# Designing a minibinder for a CheY-like receiver protein

A surface that mixes charged and oily side chains sets a binder two competing tasks. Covering the oily groups is favourable, but stripping water from the charges beside them is costly unless they find new partners. Our target, a putative response regulator receiver (CheY-like protein) from Rhizobium radiobacter, presents such a surface.

Target sequence: MRNERHLPKKILIVEDEWLLASELARHVKGAGYEVVGPVPTTADAAERIDDDPPDAAILDVQLDGETTFSLAADLSVLGIPFFFLTGHTEKDYPQLEGRVILSKPAEVSQVLQTLANLVGDH

Starting binder, 77 residues: GIIALRRALRAKFGEAPLVAAMSYLRSRVVINPDGEPEIVLPDPPPSMSDGAREIVRELYRPLLRWLRRRAERRRRR

A model of the two together, with the target as the first chain:
């Protein structure tokens, strides 16, 4: 049986632009988190959530051919905190109203602070 | 998996019953003395719609399994 040491929080990243996804994953891992994915579609994200439940998620709003709003609703009802990292605003998508949003381009420090607030880390 | 089942139940019963059922189920989650998640299921409130009651019956075992998997993976990593 493993001891009860603190384990790294697991962060799901949903982003279809692979360079951005890879860089984001690298920074998130560098901050001491484990990364689930990154994955480019909501179907892939759903499989990861089922198989490797994350502690939080970072979502782009617009993927190739779909948005992540249905996935965000799923995360909400499962109690998985998340924020959007996107170039869009509430004017573009009313579904963003009341959500936690970071605008692209976002500084790494803003991303990490937002994650820390979501998962209860510093 | 749990997401596919939730989406099917949303399609069958609608968003409002799904939200009510999930809110109820989440409020009933406890951690037992062994550290494992359990869902404590007294009868749902009388105000809950028949659709939401059916969703509670369909979803509670898959949700509990998912919660236990999450807890187990945190211990094993």
């Amino acid at each position: 049986m493993r001891n009860e040491r603190h384990l790294p929080k697991k962060i799901l990243i949903v982003e279809d632009e692979w360079l951005l996804a890879s860089e984001l994953a690298r920074h998130v891992k560098g901050a001491g988190y484990e990364v689930v994915g990154p994955v480019p579609t909501t179907a892939d994200a759903a499989e990861r959530i089922d198989d490797d439940p994350p502690d939080a998620a970072i979502l782009d709003v617009q993927l190739d051919g779909e948005t992540t709003f249905s996935l965000a609703a799923d995360l909400s009802v499962l109690g998985i905190p998340f924020f959007f990292l996107t170039g869009h605003t509430e004017k573009d998508y009313p579904q963003l109203e009341g959500r936690v949003i970071l605008s692209k381009p976002a500084e790494v420090s803003q991303v990490l602070q937002t994650l820390a607030n979501l998962v209860g880390d510093h | 998996g749990i997401i596919a089942l939730r989406r099917a139940l949303r399609a069958k019963f609608g968003e409002a019953p799904l939200v009510a059922a999930m809110s109820y189920l989440r409020s009933r989650v406890v951690i037992n003395p062994d550290g494992e998640p359990e869902i404590v299921l007294p009868d749902p409130p009388p105000s809950m719609s028949d659709g939401a009651r059916e969703i509670v019956r369909e979803l509670y075992r898959p949700l509990l399994r998912w919660l236990r998997r999450r807890a187990e993976r945190r211990r094993r990593r």

All structures and outcomes here are computed, and none has been measured. Each variant is made from the best design so far, called the template, and compared with it. The starting design cannot be placed reliably on the target.

## R70Q

Problem: Is complex formation predicted to be favoured or disfavoured by R70Q?

Solution: Disfavoured, so the template stays. The substitution removes a positive charge from the binder's third helix. Neither design has a dependable binding geometry, so contacts cannot explain the result.

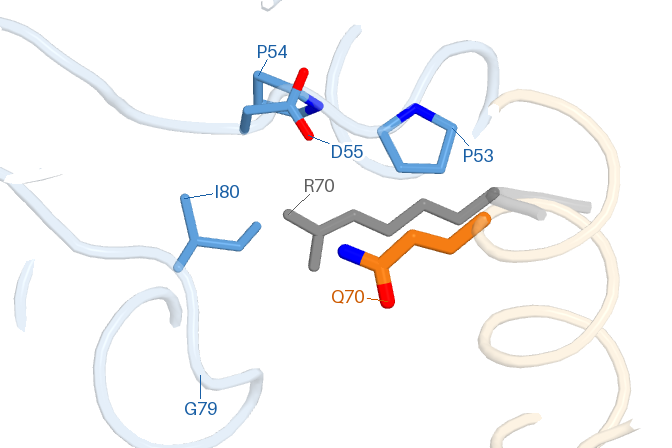
R70Q with target Pro53, Asp55 and Ile80, showing the old side chain in gray, the new one in orange and target residues in blue. Throughout, dashed lines are the polar contacts of just the one model drawn; the text goes by what most predictions agree on, which may be fewer bonds.

## I2V+E58I

Problem: How should I2V+E58I rank against the template in predicted binding?

Solution: Above it, and both substitutions carry forward. The binder now takes a defined position, with Val2 in its first helix making a backbone hydrogen bond to target Asp50. Binder Ile58, in the third helix, makes no lasting contact. A backbone bond does not specifically require valine, and neither substitution can be credited alone.

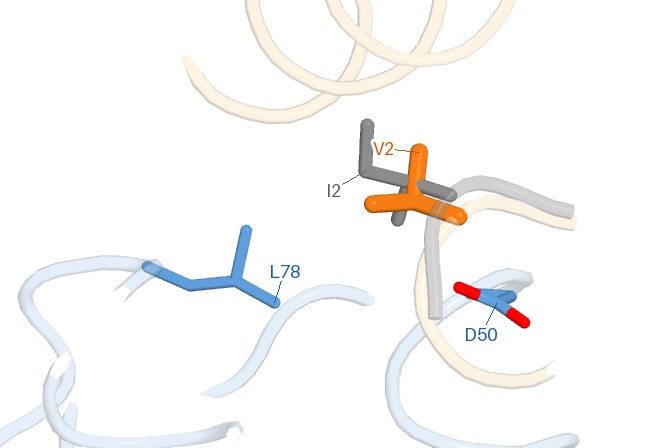
I2V with target Asp50 and Leu78.

## R6I

Problem: Does R6I sacrifice predicted binding strength?

Solution: No, predicted strength improves greatly, and this becomes the template. In the binder's first helix, Arg6 forms a salt bridge with target Asp74 and rests against target Val77. Isoleucine gives up the bridge but covers both Val77 and Leu78 on the target, probably a better match for this oily patch.

Nearby, binder Val2 takes over from Ile3 against target Leu78, while binder Arg7 and Leu18 settle against target Asp74 and Val77, respectively.

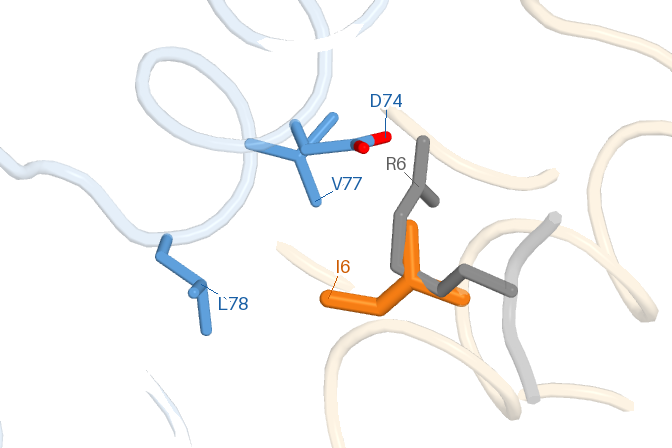
R6I with target Asp74, Val77 and Leu78.

## R74E

Problem: Does R74E favour or disfavour the modelled complex?

Solution: Neither; predicted formation is about the same, and the template stays. Binder Arg74, in the third helix, sits near the similarly charged target Lys9. Glutamate instead makes a backbone hydrogen bond to target Arg5 and touches target Leu7, but approaches the negative target Asp55. One repulsion may simply replace another.

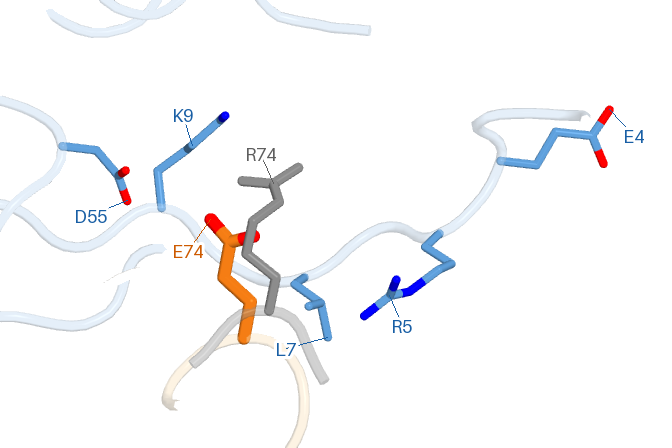
R74E with target Arg5, Leu7, Lys9 and Asp55.

## I6R+R70G

Problem: Where should I6R+R70G rank in computed binding?

Solution: Far below the template, which is retained. Binder Ile6 covers target Val77 and Leu78, and binder Arg70 lies against target Pro53, but the variant has no reliable placement at all. An earlier template docks even with Arg6, so glycine probably adds to the damage, perhaps by losing the proline contact or loosening the helix.

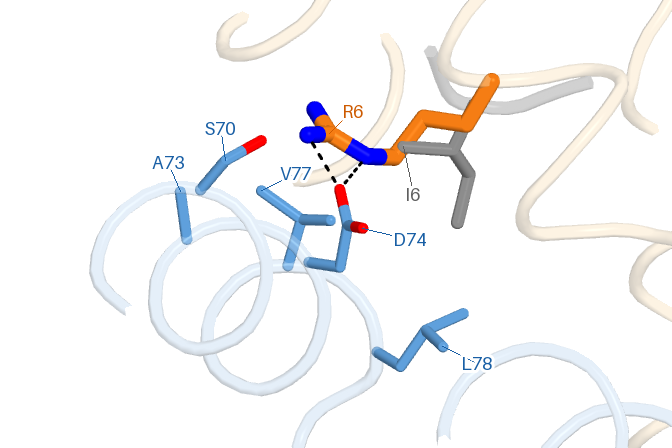
I6R with target Asp74, Val77 and Leu78.

## R10F+M22R

Problem: Is R10F+M22R expected to sacrifice binding strength?

Solution: Yes, the predicted loss is large, and the variant is dropped. Binder Arg10, in the first helix, forms a salt bridge with target Asp74, whereas phenylalanine finds no stable partner. In the second helix, replacing Met22 keeps the contact with target Val77 and adds target Ser76, but brings charge to an oily spot. Either change could be responsible, and a new contact between binder Trp66 and target Ile49 does not compensate.

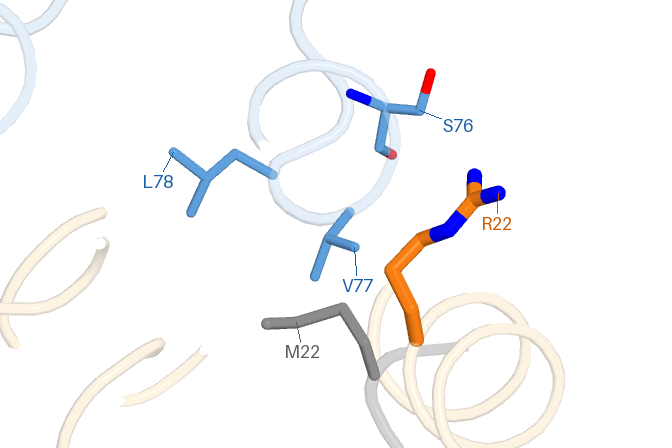
M22R with target Ser76, Val77 and Leu78.

## M22H+R74L

Problem: Is predicted complex formation favoured or disfavoured by M22H+R74L?

Solution: Strongly disfavoured, so neither is kept. Binder His22 still touches target Val77 and adds a hydrogen bond to its backbone. Binder Leu74 trades the repulsion from target Lys9 for contact with target Leu7, and binder Trp66 gains target Ile49. These apparent gains do not explain the result, though partly burying a polar histidine in place of methionine may be costly.

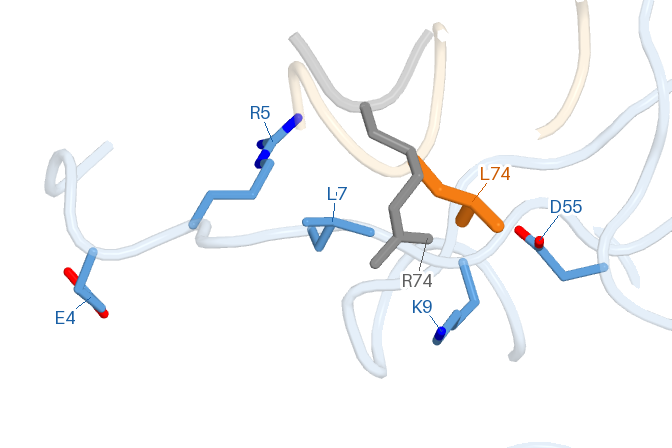
R74L with target Leu7, Lys9 and Asp55.

## R7L

Problem: How should R7L rank against the template in modelled binding?

Solution: Far below it, so binder Arg7 stays. Leucine at this first-helix position still touches target Asp74 but cannot form arginine's salt bridge. Covering a carboxylate without balancing its charge is the likely penalty. Binder Ile3 also gains contact with target Leu78 while losing its backbone hydrogen bond to target Asp50.

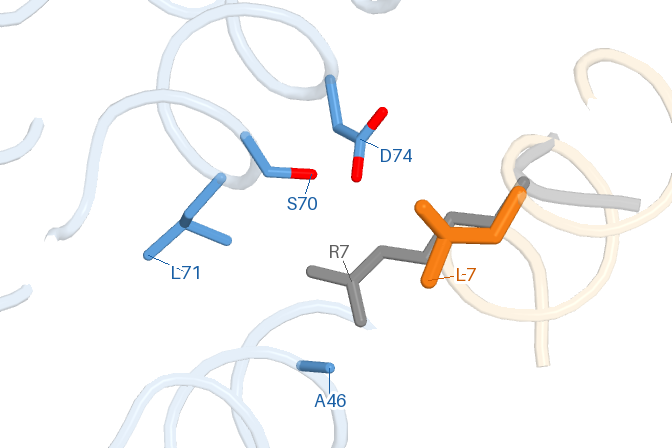
R7L with target Ala46, Ser70, Leu71 and Asp74.

## R10H+L18M

Problem: Does R10H+L18M give up computed binding strength?

Solution: Yes, a great deal, and the template is unchanged. Binder His10, shorter than arginine and mostly neutral, loses the salt bridge to target Asp74. In the second helix, binder Met18 only grazes target Val77, where leucine sits snugly. Both losses plausibly matter, despite added contact between binder Ile3 and target Leu78.

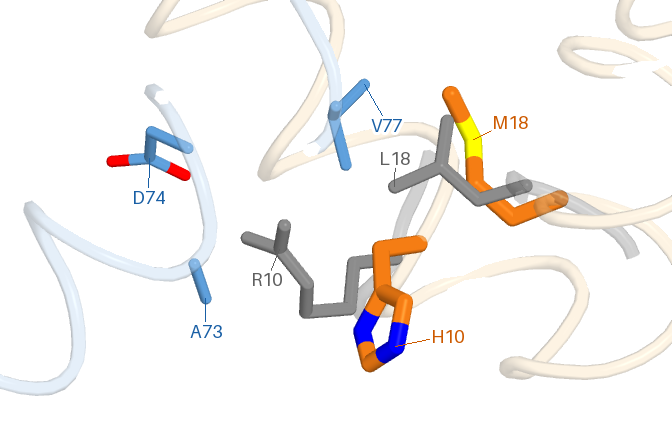
R10H+L18M with target Ala73, Asp74 and Val77.

## R70M+R73N

Problem: Does R70M+R73N favour or disfavour the predicted complex?

Solution: Neither, so the template stands. Binder Met70 preserves the contact with target Pro53. Further along the third helix, binder Arg73 bridges to target Asp55 and hydrogen-bonds to the Pro53 backbone, but presses against the positive target Lys10. Asparagine exchanges all this for a hydrogen bond to target Asp52. Lost attraction and relieved repulsion may roughly cancel.

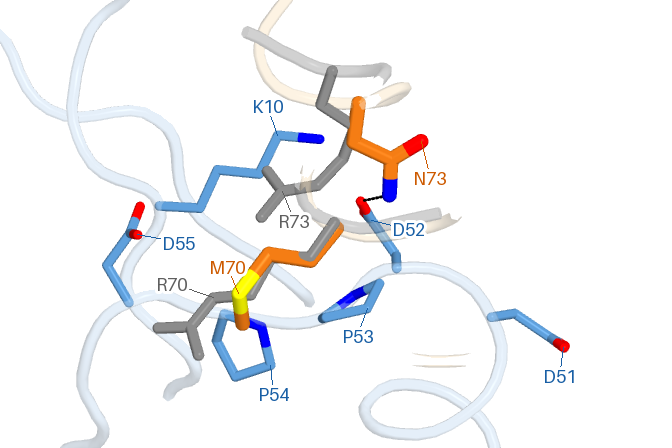
R70M+R73N with target Lys10, Asp52, Pro53 and Asp55.

## Y60R+R73L

Problem: Where should Y60R+R73L rank in predicted binding?

Solution: Above the template, which it replaces. Binder position 60, in the third helix, has no persistent target contact with either side chain. Binder Leu73 only brushes target Lys10, Asp51, Asp52 and Pro53, shedding arginine's polar bonds along with its repulsion from Lys10. Binder Arg69 also loses a hydrogen bond to the backbone of target Asp50.

Relief of repulsion could help, as could leucine's tendency to form helices, but the contacts do not settle the cause.

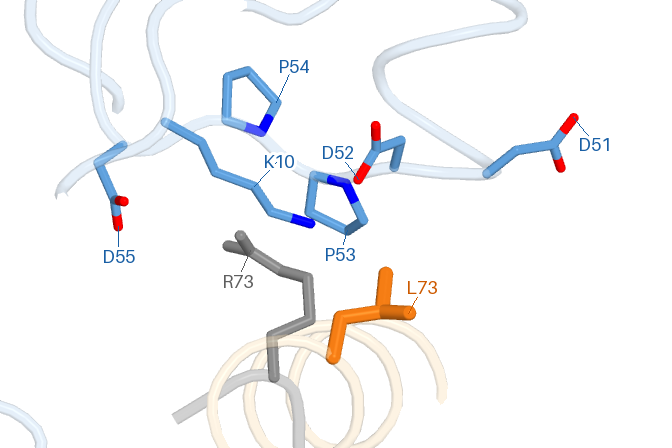
R73L with target Lys10, Asp51, Asp52 and Pro53.

## R10S+R26T

Problem: Does R10S+R26T sacrifice modelled binding strength?

Solution: Yes, predicted strength falls sharply, and both are discarded. Binder Ser10 loses the bridge to target Asp74, while binder Thr26, in the second helix, loses arginine's contacts with target Leu78 and Gly79. Both replacements are probably too short to reach. New contacts from binder Met22 to target Leu78 and binder Trp66 to target Asp50 do not make up the difference.

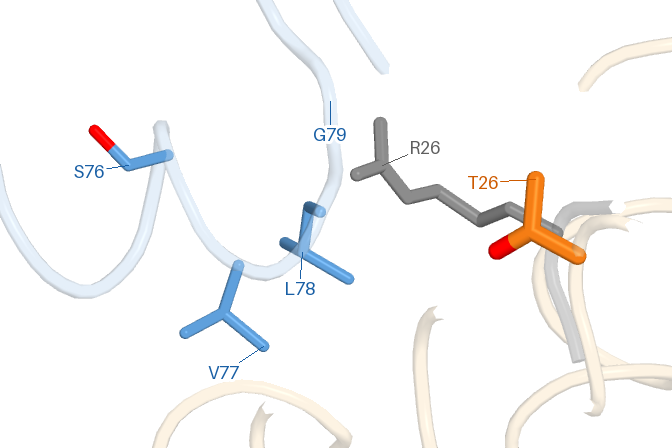
R26T with target Val77, Leu78 and Gly79.

## E36N

Problem: Is E36N expected to favour or disfavour complex formation?

Solution: Neither; predicted formation is essentially unaffected, and the template stays. Position 36 lies on the binder's second strand, where neither glutamate nor asparagine holds a contact with the target.

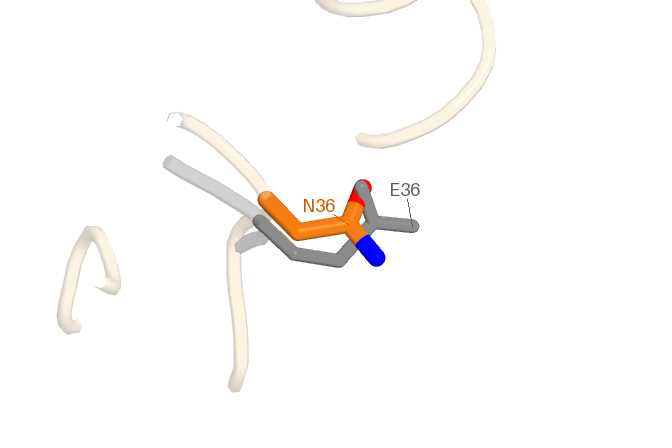
E36N, with no target residue near enough to draw.

## R70K+R74E

Problem: How should R70K+R74E rank against the template in computed binding?

Solution: Above it, and both carry forward. Binder Lys70 keeps the contact with target Pro53 and takes over the salt bridge to target Asp55, which binder Arg74 supplies in the outgoing template. Binder Glu74 lies against target Leu7, though close to the like charge of Asp55, and binder Trp66 gains target Asp50.

R74E alone makes little difference on an earlier template, which hints at a role for lysine, but the changed background prevents a clean attribution.

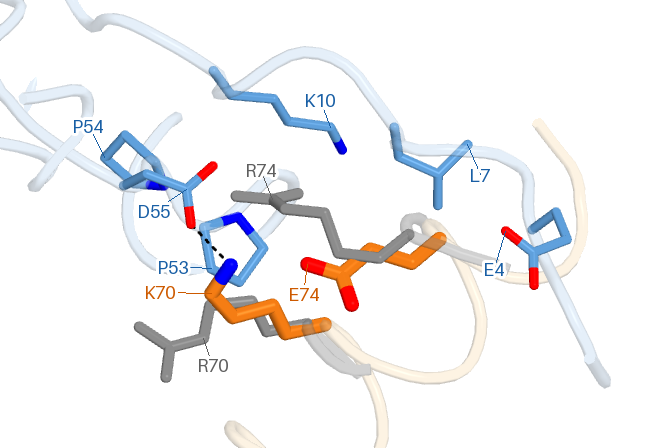
R70K+R74E with target Leu7, Pro53 and Asp55.

## K70L+R77K

Problem: Does K70L+R77K cost predicted binding strength?

Solution: Yes, heavily, so the template remains. Binder Leu70 touches target Pro53 but cannot pair with Asp55. At the binder's tail, Lys77 keeps the bridge to target Glu34 but loses arginine's packing against target Pro8 and Lys10 and its hydrogen bond to the Pro8 backbone. Either substitution could explain the drop. Elsewhere, binder Arg69 gains target Pro53, and binder Arg26 loses target Gly79.

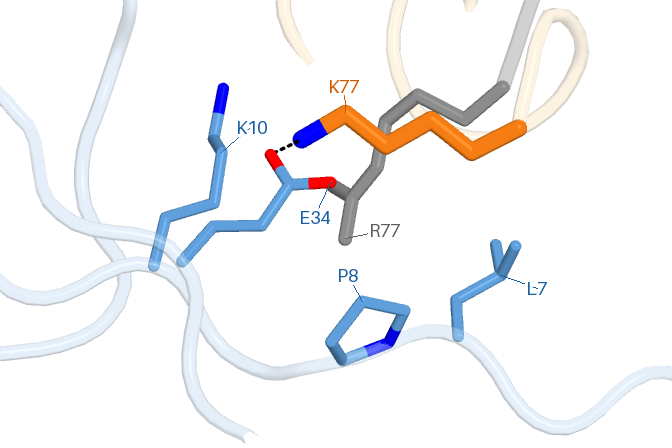
R77K with target Leu7, Pro8, Lys10 and Glu34.

## W66N+K70L

Problem: Is the modelled complex favoured or disfavoured by W66N+K70L?

Solution: Strongly disfavoured, and neither is kept. Binder Trp66, in the third helix, spreads across target Ile49, Asp50, Pro53, Leu78 and Ile80 and hydrogen-bonds to the Ile49 backbone. Asparagine just skims Asp50, probably leaving this largely oily surface uncovered.

Binder Leu70 again lacks the bridge to target Asp55, so tryptophan's share is uncertain. Binder Val2 also parts from target Leu78, and binder Glu74 from target Leu7 and Asp55.

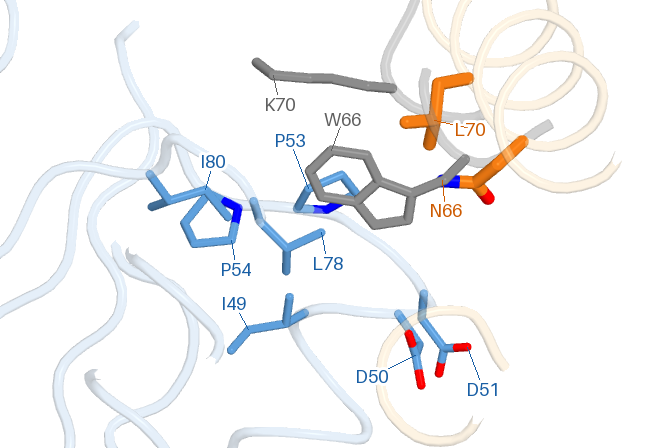
W66N+K70L with target Ile49, Asp50, Pro53, Leu78 and Ile80.

## R68Q

Problem: Where should R68Q rank in predicted binding?

Solution: About level with the template, which is kept. Although binder position 68 shares the third helix with several interface residues, neither arginine nor glutamine there engages the target consistently.

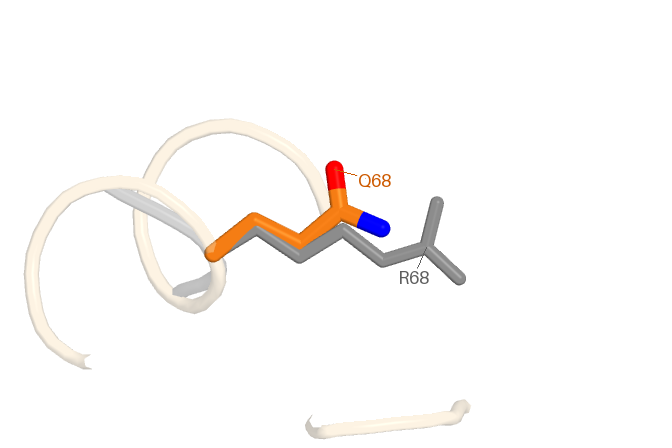
R68Q, with no target residue close enough to show.

## The resulting design

The best design carries I2V+R6I+E58I+Y60R+R70K+R73L+R74E. Its predicted binding is far better than the start's, and its interface is modelled with confidence.

Final sequence: GVIALIRALRAKFGEAPLVAAMSYLRSRVVINPDGEPEIVLPDPPPSMSDGAREIVRILRRPLLRWLRRKAELERRR

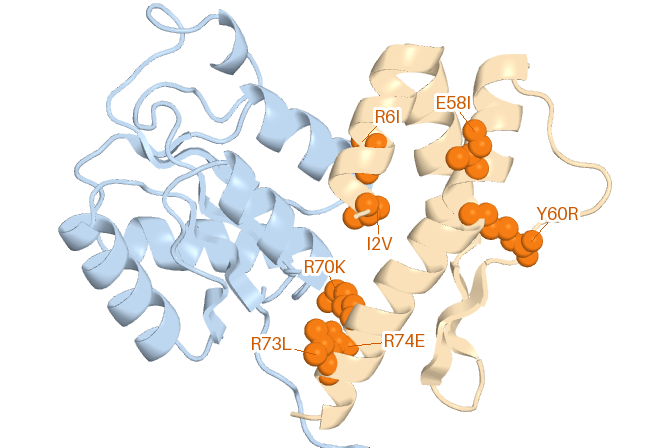
The final complex, with the target pale blue, the binder pale orange and side chains that differ from the start as orange spheres.

## What this target wants from a binder

The predictions favour nonpolar cover for target Val77 and Leu78. The clearest evidence is binder Ile6, which is joined there by Val2, Leu18, Met22 and the long side chain of Arg26. The large ring of binder Trp66 extends that cover to target Ile49, Pro53 and Ile80.

Around this patch, they favour long, positive side chains facing acids: binder Arg7 and Arg10 at target Asp74, binder Lys70 at target Asp55, and binder Arg77 at target Glu34. Of these, only Arg7 is tested alone, although every variant lacking Arg10 fares far worse. Binder position 70 also accepts methionine in one pairing, and position 73 need not be charged.

The predictions argue against arginine at binder position 6 and against removing the charges that meet target Asp74. More tentatively, since these changes come in pairs, they disfavour polar residues at binder position 22 and short ones at 26 or 66. The substitutions at binder positions 36 and 68, which lack target contacts, make little predicted difference.